Client: Which surface of Pseudomonas cytochrome c-551 does this 72-residue minibinder cover?

Target: MAEDLQPTLQRYACTACHQPAVKIVGPSWQEIAAKYRDGSKSPEQLGQSIKAGSTGQWGPVPMPPQAQVSDTDLKAISQWILSQQP

Starting binder: SPADRRLAILQTEFAEIIGLYQQGDDDRRRLIVRRLRRLVEVIRRAMSSDHEEMRRFYRNALEVYEEWRAEQ

Consultant: Its first and third helices cover a largely nonpolar patch on the target: helical Ala16 and Cys17, a loop bearing Ile24 and Val25, and a proline-rich loop from Pro60 to Gln68. All structures and binding effects here are computed and would need confirming by experiment.

Client: What does Ile18Leu/Arg56Ile/Asn60Val/Glu67Arg do?

Consultant: Predicted affinity falls sharply against the parent, meaning the best design so far, and no reliable pose emerges. In the parent, binder Asn60 hydrogen-bonds to the target's Ala16 backbone, and binder Arg56 rests against target Val22 and Ile24. Valine's side chain cannot make that bond, which may contribute.

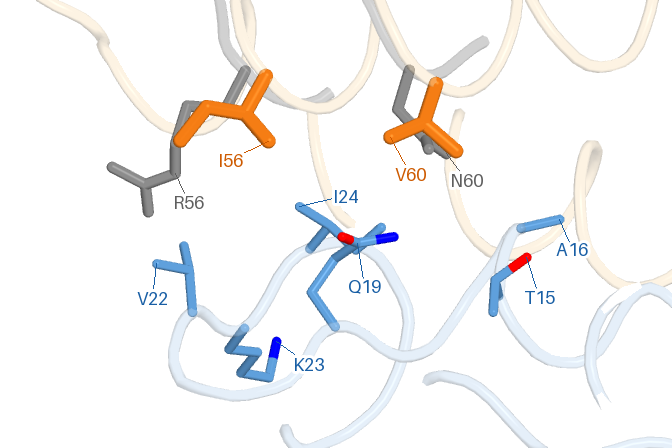
Asn60Val/Arg56Ile, with old side chains gray, new ones orange and target residues, including Ala16, Val22 and Ile24, blue. Dashes in these pictures mark polar contacts in a single prediction; the text goes by what most predictions agree on, which may be fewer bonds.

Client: And Ala8Thr/Thr12Asp/Glu53Asp/Phe57Trp?

Consultant: This variant brings a large fall in predicted affinity, and its placement is uncertain. Binder Thr12 and Phe57 originally meet target Pro62 and Val25, respectively. A charge beside proline or a larger ring beside valine could be unwelcome.

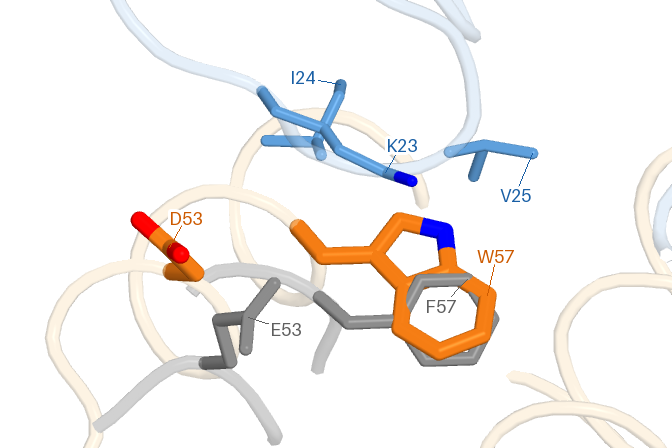
Phe57Trp/Glu53Asp near target Lys23, Ile24 and Val25.

Client: How does Gln11Leu/Met47Pro fare?

Consultant: Predicted affinity falls steeply, with no dependable pose. Binder Gln11 hydrogen-bonds to the target's Ile24 backbone while touching its Val25 and Val61. Leucine lacks the necessary amide, though proline in a binder loop might also disturb the fold.

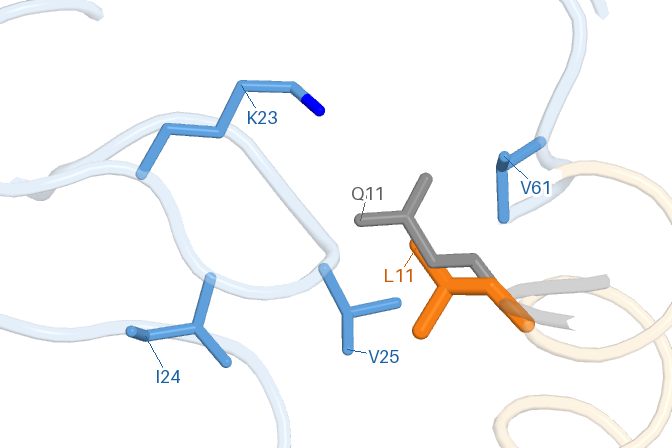
Gln11Leu, overlaid on the parent's pose, near target Ile24, Val25 and Val61.

Client: What about Gln11Ser/Phe14Ile/Gln22Ser/Arg56Glu?

Consultant: Predicted affinity falls far below the parent's, and the docking is unclear. Serine may be too short to reproduce either glutamine's hydrogen bonds. Isoleucine also removes the binder's Phe14 ring, which covers target Ala16, Cys17 and Val25.

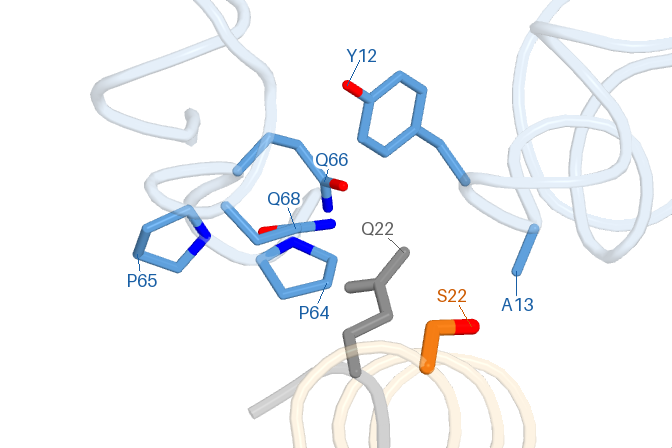
Gln22Ser, overlaid on the parent's pose, near target Tyr12, Gln66 and Gln68.

Client: And Ala8Thr/Gln11Leu/Phe14His/Gly19Ala?

Consultant: Again predicted affinity falls heavily, without a trustworthy pose. All four replacements lie in the binder's first helix. Losing the bond from binder Gln11 to target Ile24 is a recurring suspect, but their separate effects are unknown.

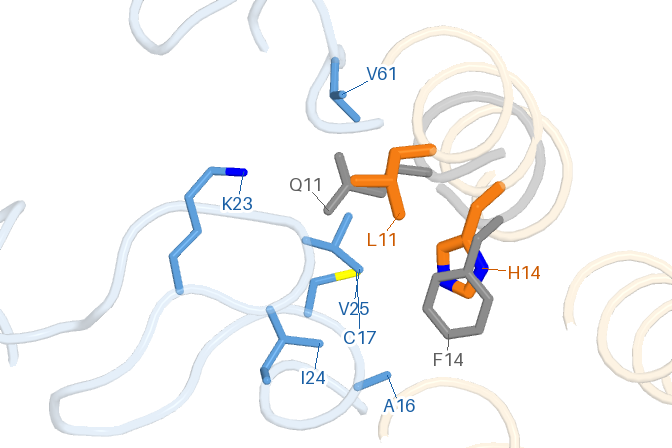
Gln11Leu/Phe14His, overlaid on the parent's pose, near target Ala16, Ile24 and Val25.

Client: What follows from Ala8Leu/Ala15Phe/Gln23Leu/Asn60Tyr?

Consultant: A large fall in predicted affinity, with no settled arrangement. The parent's Gln23 and Asn60 bond to the target backbone at Pro65 and Ala16, respectively. Both bonds are probably lost, and enlarging the two alanines may crowd the target's proline-rich loop.

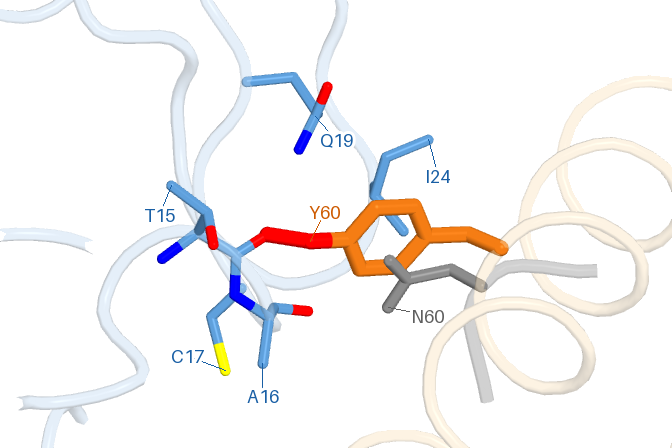
Asn60Tyr near target Ala16, Cys17 and Ile24.

Client: How about Ala8Val/Gln22Ala/Met47Pro/Ala61Ser?

Consultant: Predicted affinity falls sharply, leaving the pose in doubt. Alanine cannot keep binder Gln22's hydrogen bonds to target Gln66 and the target's Tyr12 backbone. However, the loop proline or a branched valine near target Pro60 could equally be responsible.

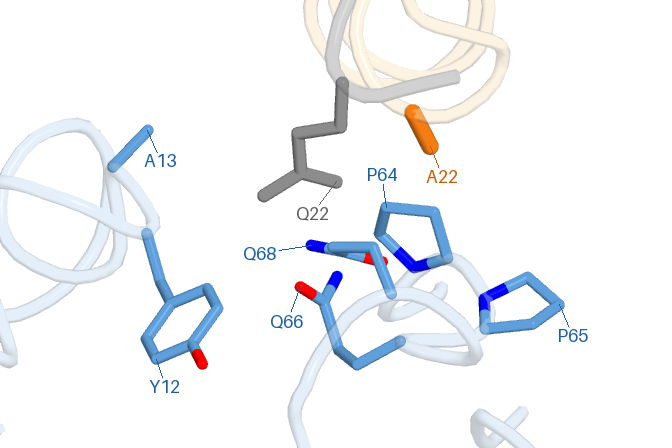
Gln22Ala, overlaid on the parent's pose, near target Tyr12, Gln66 and Gln68.

Client: And Glu16Trp/Gln22Ala?

Consultant: Predicted affinity rises, and this variant becomes the parent. Binder Glu16 has no lasting contact, whereas tryptophan lies against target Pro64 and Pro65. Binder Ala22 gives up the glutamine's hydrogen bonds, while binder Ala15 and Gln23 settle against target Pro64 and Gln68, respectively. Aromatic faces pair well with proline rings, so tryptophan plausibly drives the gain, though neither replacement appears alone.

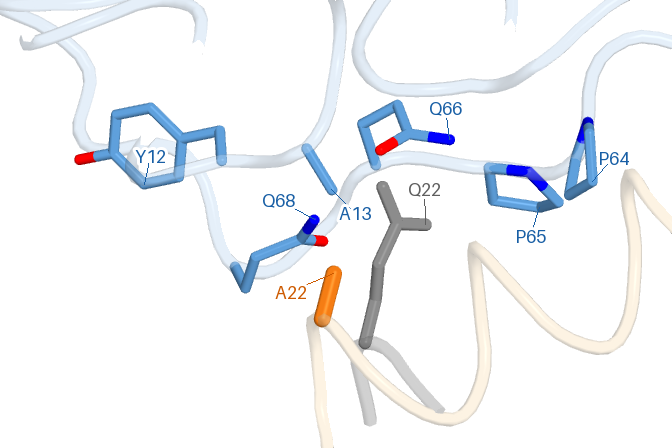
Gln22Ala near target Tyr12, Pro65, Gln66 and Gln68.

Client: What does Gln23Arg/Asp50Arg/Glu63Gly/Trp68Phe do?

Consultant: It gives a rise in predicted affinity, so all four replacements carry forward. Binder Arg23 touches target Gln68 just as glutamine does, binder position 68 still only grazes target Ala13, and binder positions 50 and 63 make no sustained contact. These contacts leave the gain unexplained.

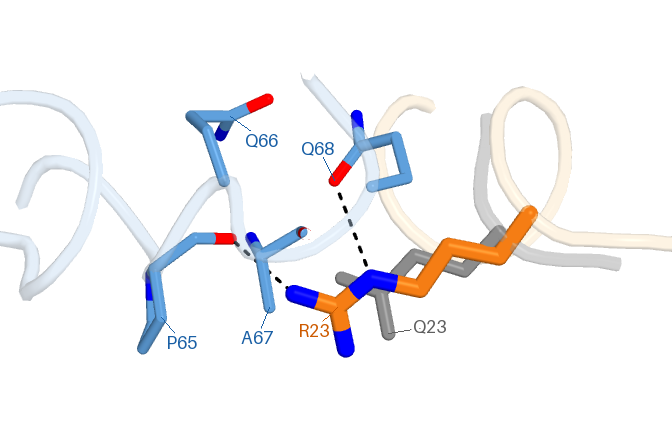
Gln23Arg near target Pro65, Gln66 and Gln68.

Client: How does Ala22Ser/Phe57Gln/Asn60Phe/Glu67Ser compare?

Consultant: Predicted affinity falls a long way, and no convincing pose remains. The binder's third helix loses the ring that meets target Val25, along with the side chains that hydrogen-bond to target Ala16 and Gln10 in this parent. Together these losses may loosen that helix's hold.

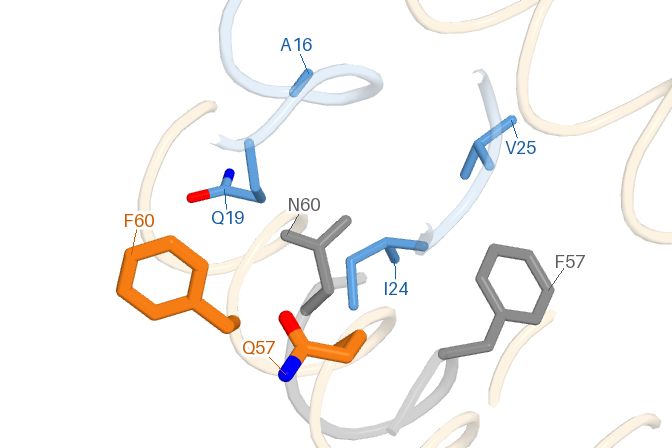
Asn60Phe/Phe57Gln, overlaid on the parent's pose, near target Ala16, Ile24 and Val25.

Client: And Ala8Thr/Phe14His/Trp16Phe/Glu53Asp?

Consultant: There is a steep fall in predicted affinity, with uncertain docking. Binder Ala8 now sits against target Pro60, where threonine may fit poorly. Phenylalanine also offers target Pro64 and Pro65 less surface than tryptophan does, but no single replacement can be blamed.

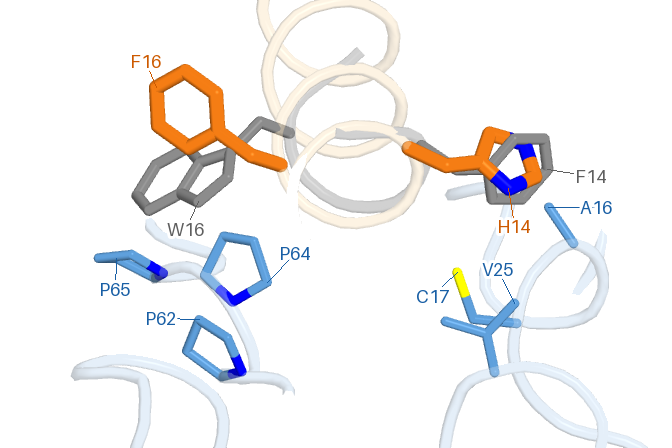
Phe14His/Trp16Phe, overlaid on the parent's pose, near target Ala16, Val25, Pro64 and Pro65.

Client: What about Trp16Glu/Gly19Trp/Arg23Gln/Arg50Asp?

Consultant: Predicted affinity falls. Binder position 16 loses its contact with both prolines, while the new Trp19 meets target Pro64 and hydrogen-bonds to the target's Pro65 backbone. Binder position 23 stays against target Gln68. Tryptophan one helical turn along seems an incomplete substitute, although removing the arginines may matter too.

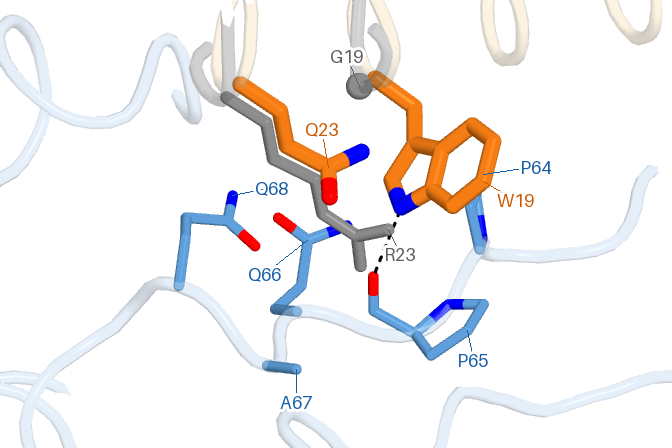
Arg23Gln/Gly19Trp near target Pro64, Pro65 and Gln68.

Client: And Ala8Val/Gln11Leu/Arg23Lys/Phe68Tyr?

Consultant: Predicted affinity falls greatly, and the binder cannot be placed reliably. Leucine again removes the side-chain bond to target Ile24's backbone, and valine adds bulk beside target Pro60. Every variant replacing binder Gln11 or Ala8 fares badly, though always with other replacements present.

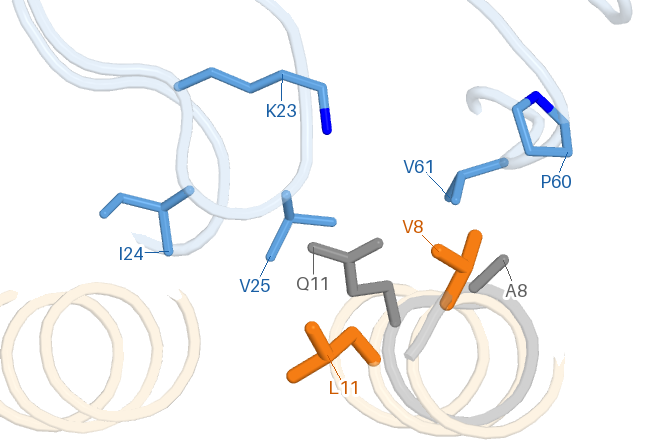
Gln11Leu/Ala8Val, overlaid on the parent's pose, near target Ile24, Val25, Pro60 and Val61.

Client: What comes of Phe14Trp/Ala15Arg/Ile18Leu/Arg23Tyr?

Consultant: A sharp fall in predicted affinity, without a clear pose. The parent fits Ala15 against target Pro64, and Phe14 against target Ala16, Cys17 and Val25. Larger side chains at these central positions may push the surfaces apart.

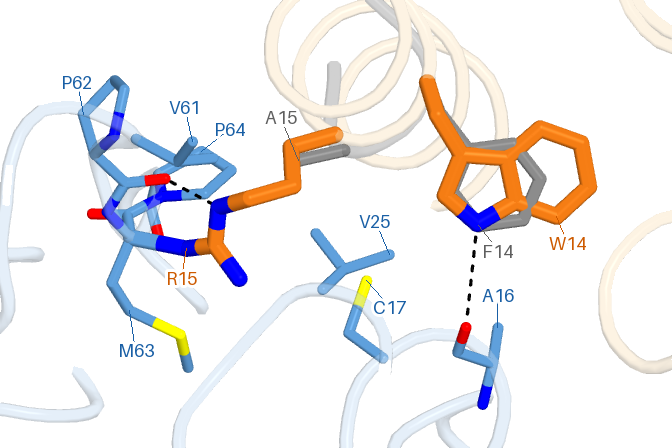
Ala15Arg/Phe14Trp near target Cys17, Val25, Pro62 and Pro64.

Client: How about Phe14His/Gly19Ala/Glu52Arg/Asn60His?

Consultant: Predicted affinity rises, making this variant the parent. Binder His14 keeps the contact with target Val25 and hydrogen-bonds to the target's Ala16 backbone. Binder His60 preserves asparagine's bond to that backbone and its contact with target Ile24, and now also leans on Ala16. Binder Ala19 reaches target Pro64, binder Ile18 gains target Cys17, and binder Arg52 has no steady partner.

Histidine may suit this spot because it combines a compact ring with a hydrogen-bond donor. The credit belongs to the group, and Phe14His shows that a replacement found in losing variants can succeed in different company.

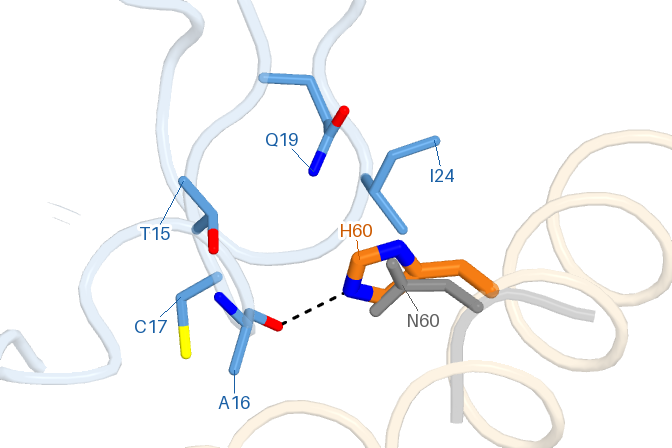
Asn60His near target Ala16, Cys17 and Ile24.

Client: And Thr12Leu/Ile18Met?

Consultant: Predicted affinity falls steeply. Leucine retains threonine's contact with target Pro62, while methionine keeps target Ala16 but loses Cys17. Binder Phe68 gains contact with target Ala13. A flexible methionine may fit less snugly than isoleucine, but these modest changes hardly explain so large a fall.

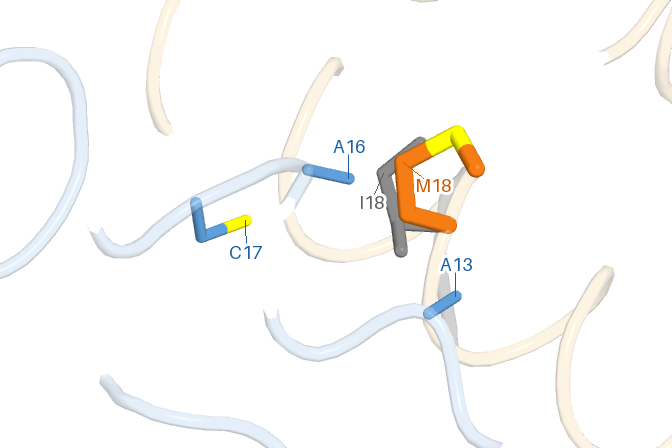
Ile18Met near target Ala13, Ala16 and Cys17.

Client: What does Ile18Val/Arg23Gln do?

Consultant: Predicted affinity holds roughly level, so the parent stays. Valine, branched near the backbone like isoleucine, keeps both target Ala16 and Cys17. Glutamine adds hydrogen bonds to target Gln68 and the target's Pro65 backbone, and binder Phe68 meets target Ala13. The extra contacts bring no clear net benefit, perhaps because exposed hydrogen bonds compete with water.

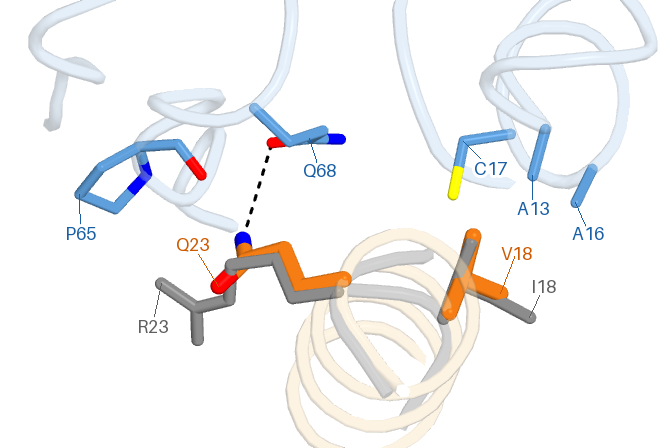
Ile18Val/Arg23Gln near target Ala16, Cys17, Pro65 and Gln68.

Client: Which design is best overall?

Consultant: The one combining Glu16Trp/Gln22Ala, Gln23Arg/Asp50Arg/Glu63Gly/Trp68Phe and Phe14His/Gly19Ala/Glu52Arg/Asn60His. Its predicted affinity is far above the starting design's, and its interface is modelled with confidence.

Sequence: SPADRRLAILQTEHAWIIALYARGDDDRRRLIVRRLRRLVEVIRRAMSSRHREMRRFYRHALGVYEEFRAEQ

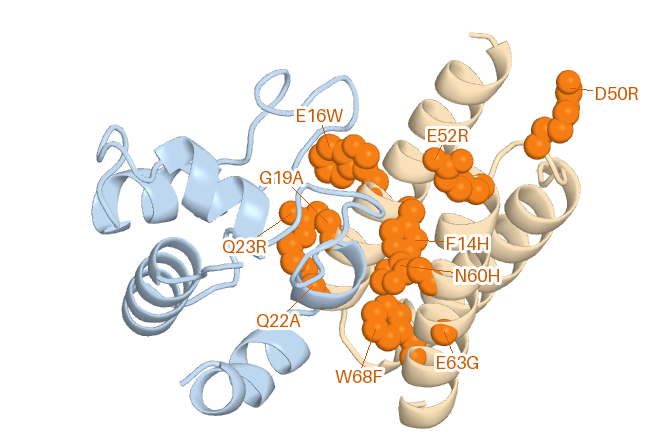
The final complex, with the target pale blue, the binder pale orange and side chains differing from the start as orange spheres.

Client: What does this target want from a binder?

Consultant: The predictions favor nonpolar packing combined with hydrogen bonds to the target's backbone. Binder Gln11 supplies the bond to target Ile24, and binder His14 and His60 those to target Ala16. Along the target's prolines, they favor a broad aromatic ring at binder position 16, with small side chains at 8, 12, 15 and 19. Isoleucine or valine at binder position 18 suits target Ala16 and Cys17, and arginine or glutamine at 23 suits target Gln68. The binder's Arg56, Phe57 and Val64 complete the cover over target Ile24, Val25 and Ala16, respectively.

They disfavor variants that replace binder Gln11, enlarge Ala8 or Ala15, put leucine or methionine at 18, or put valine, phenylalanine or tyrosine at 60. Because every variant combines replacements, each single-position preference remains an inference.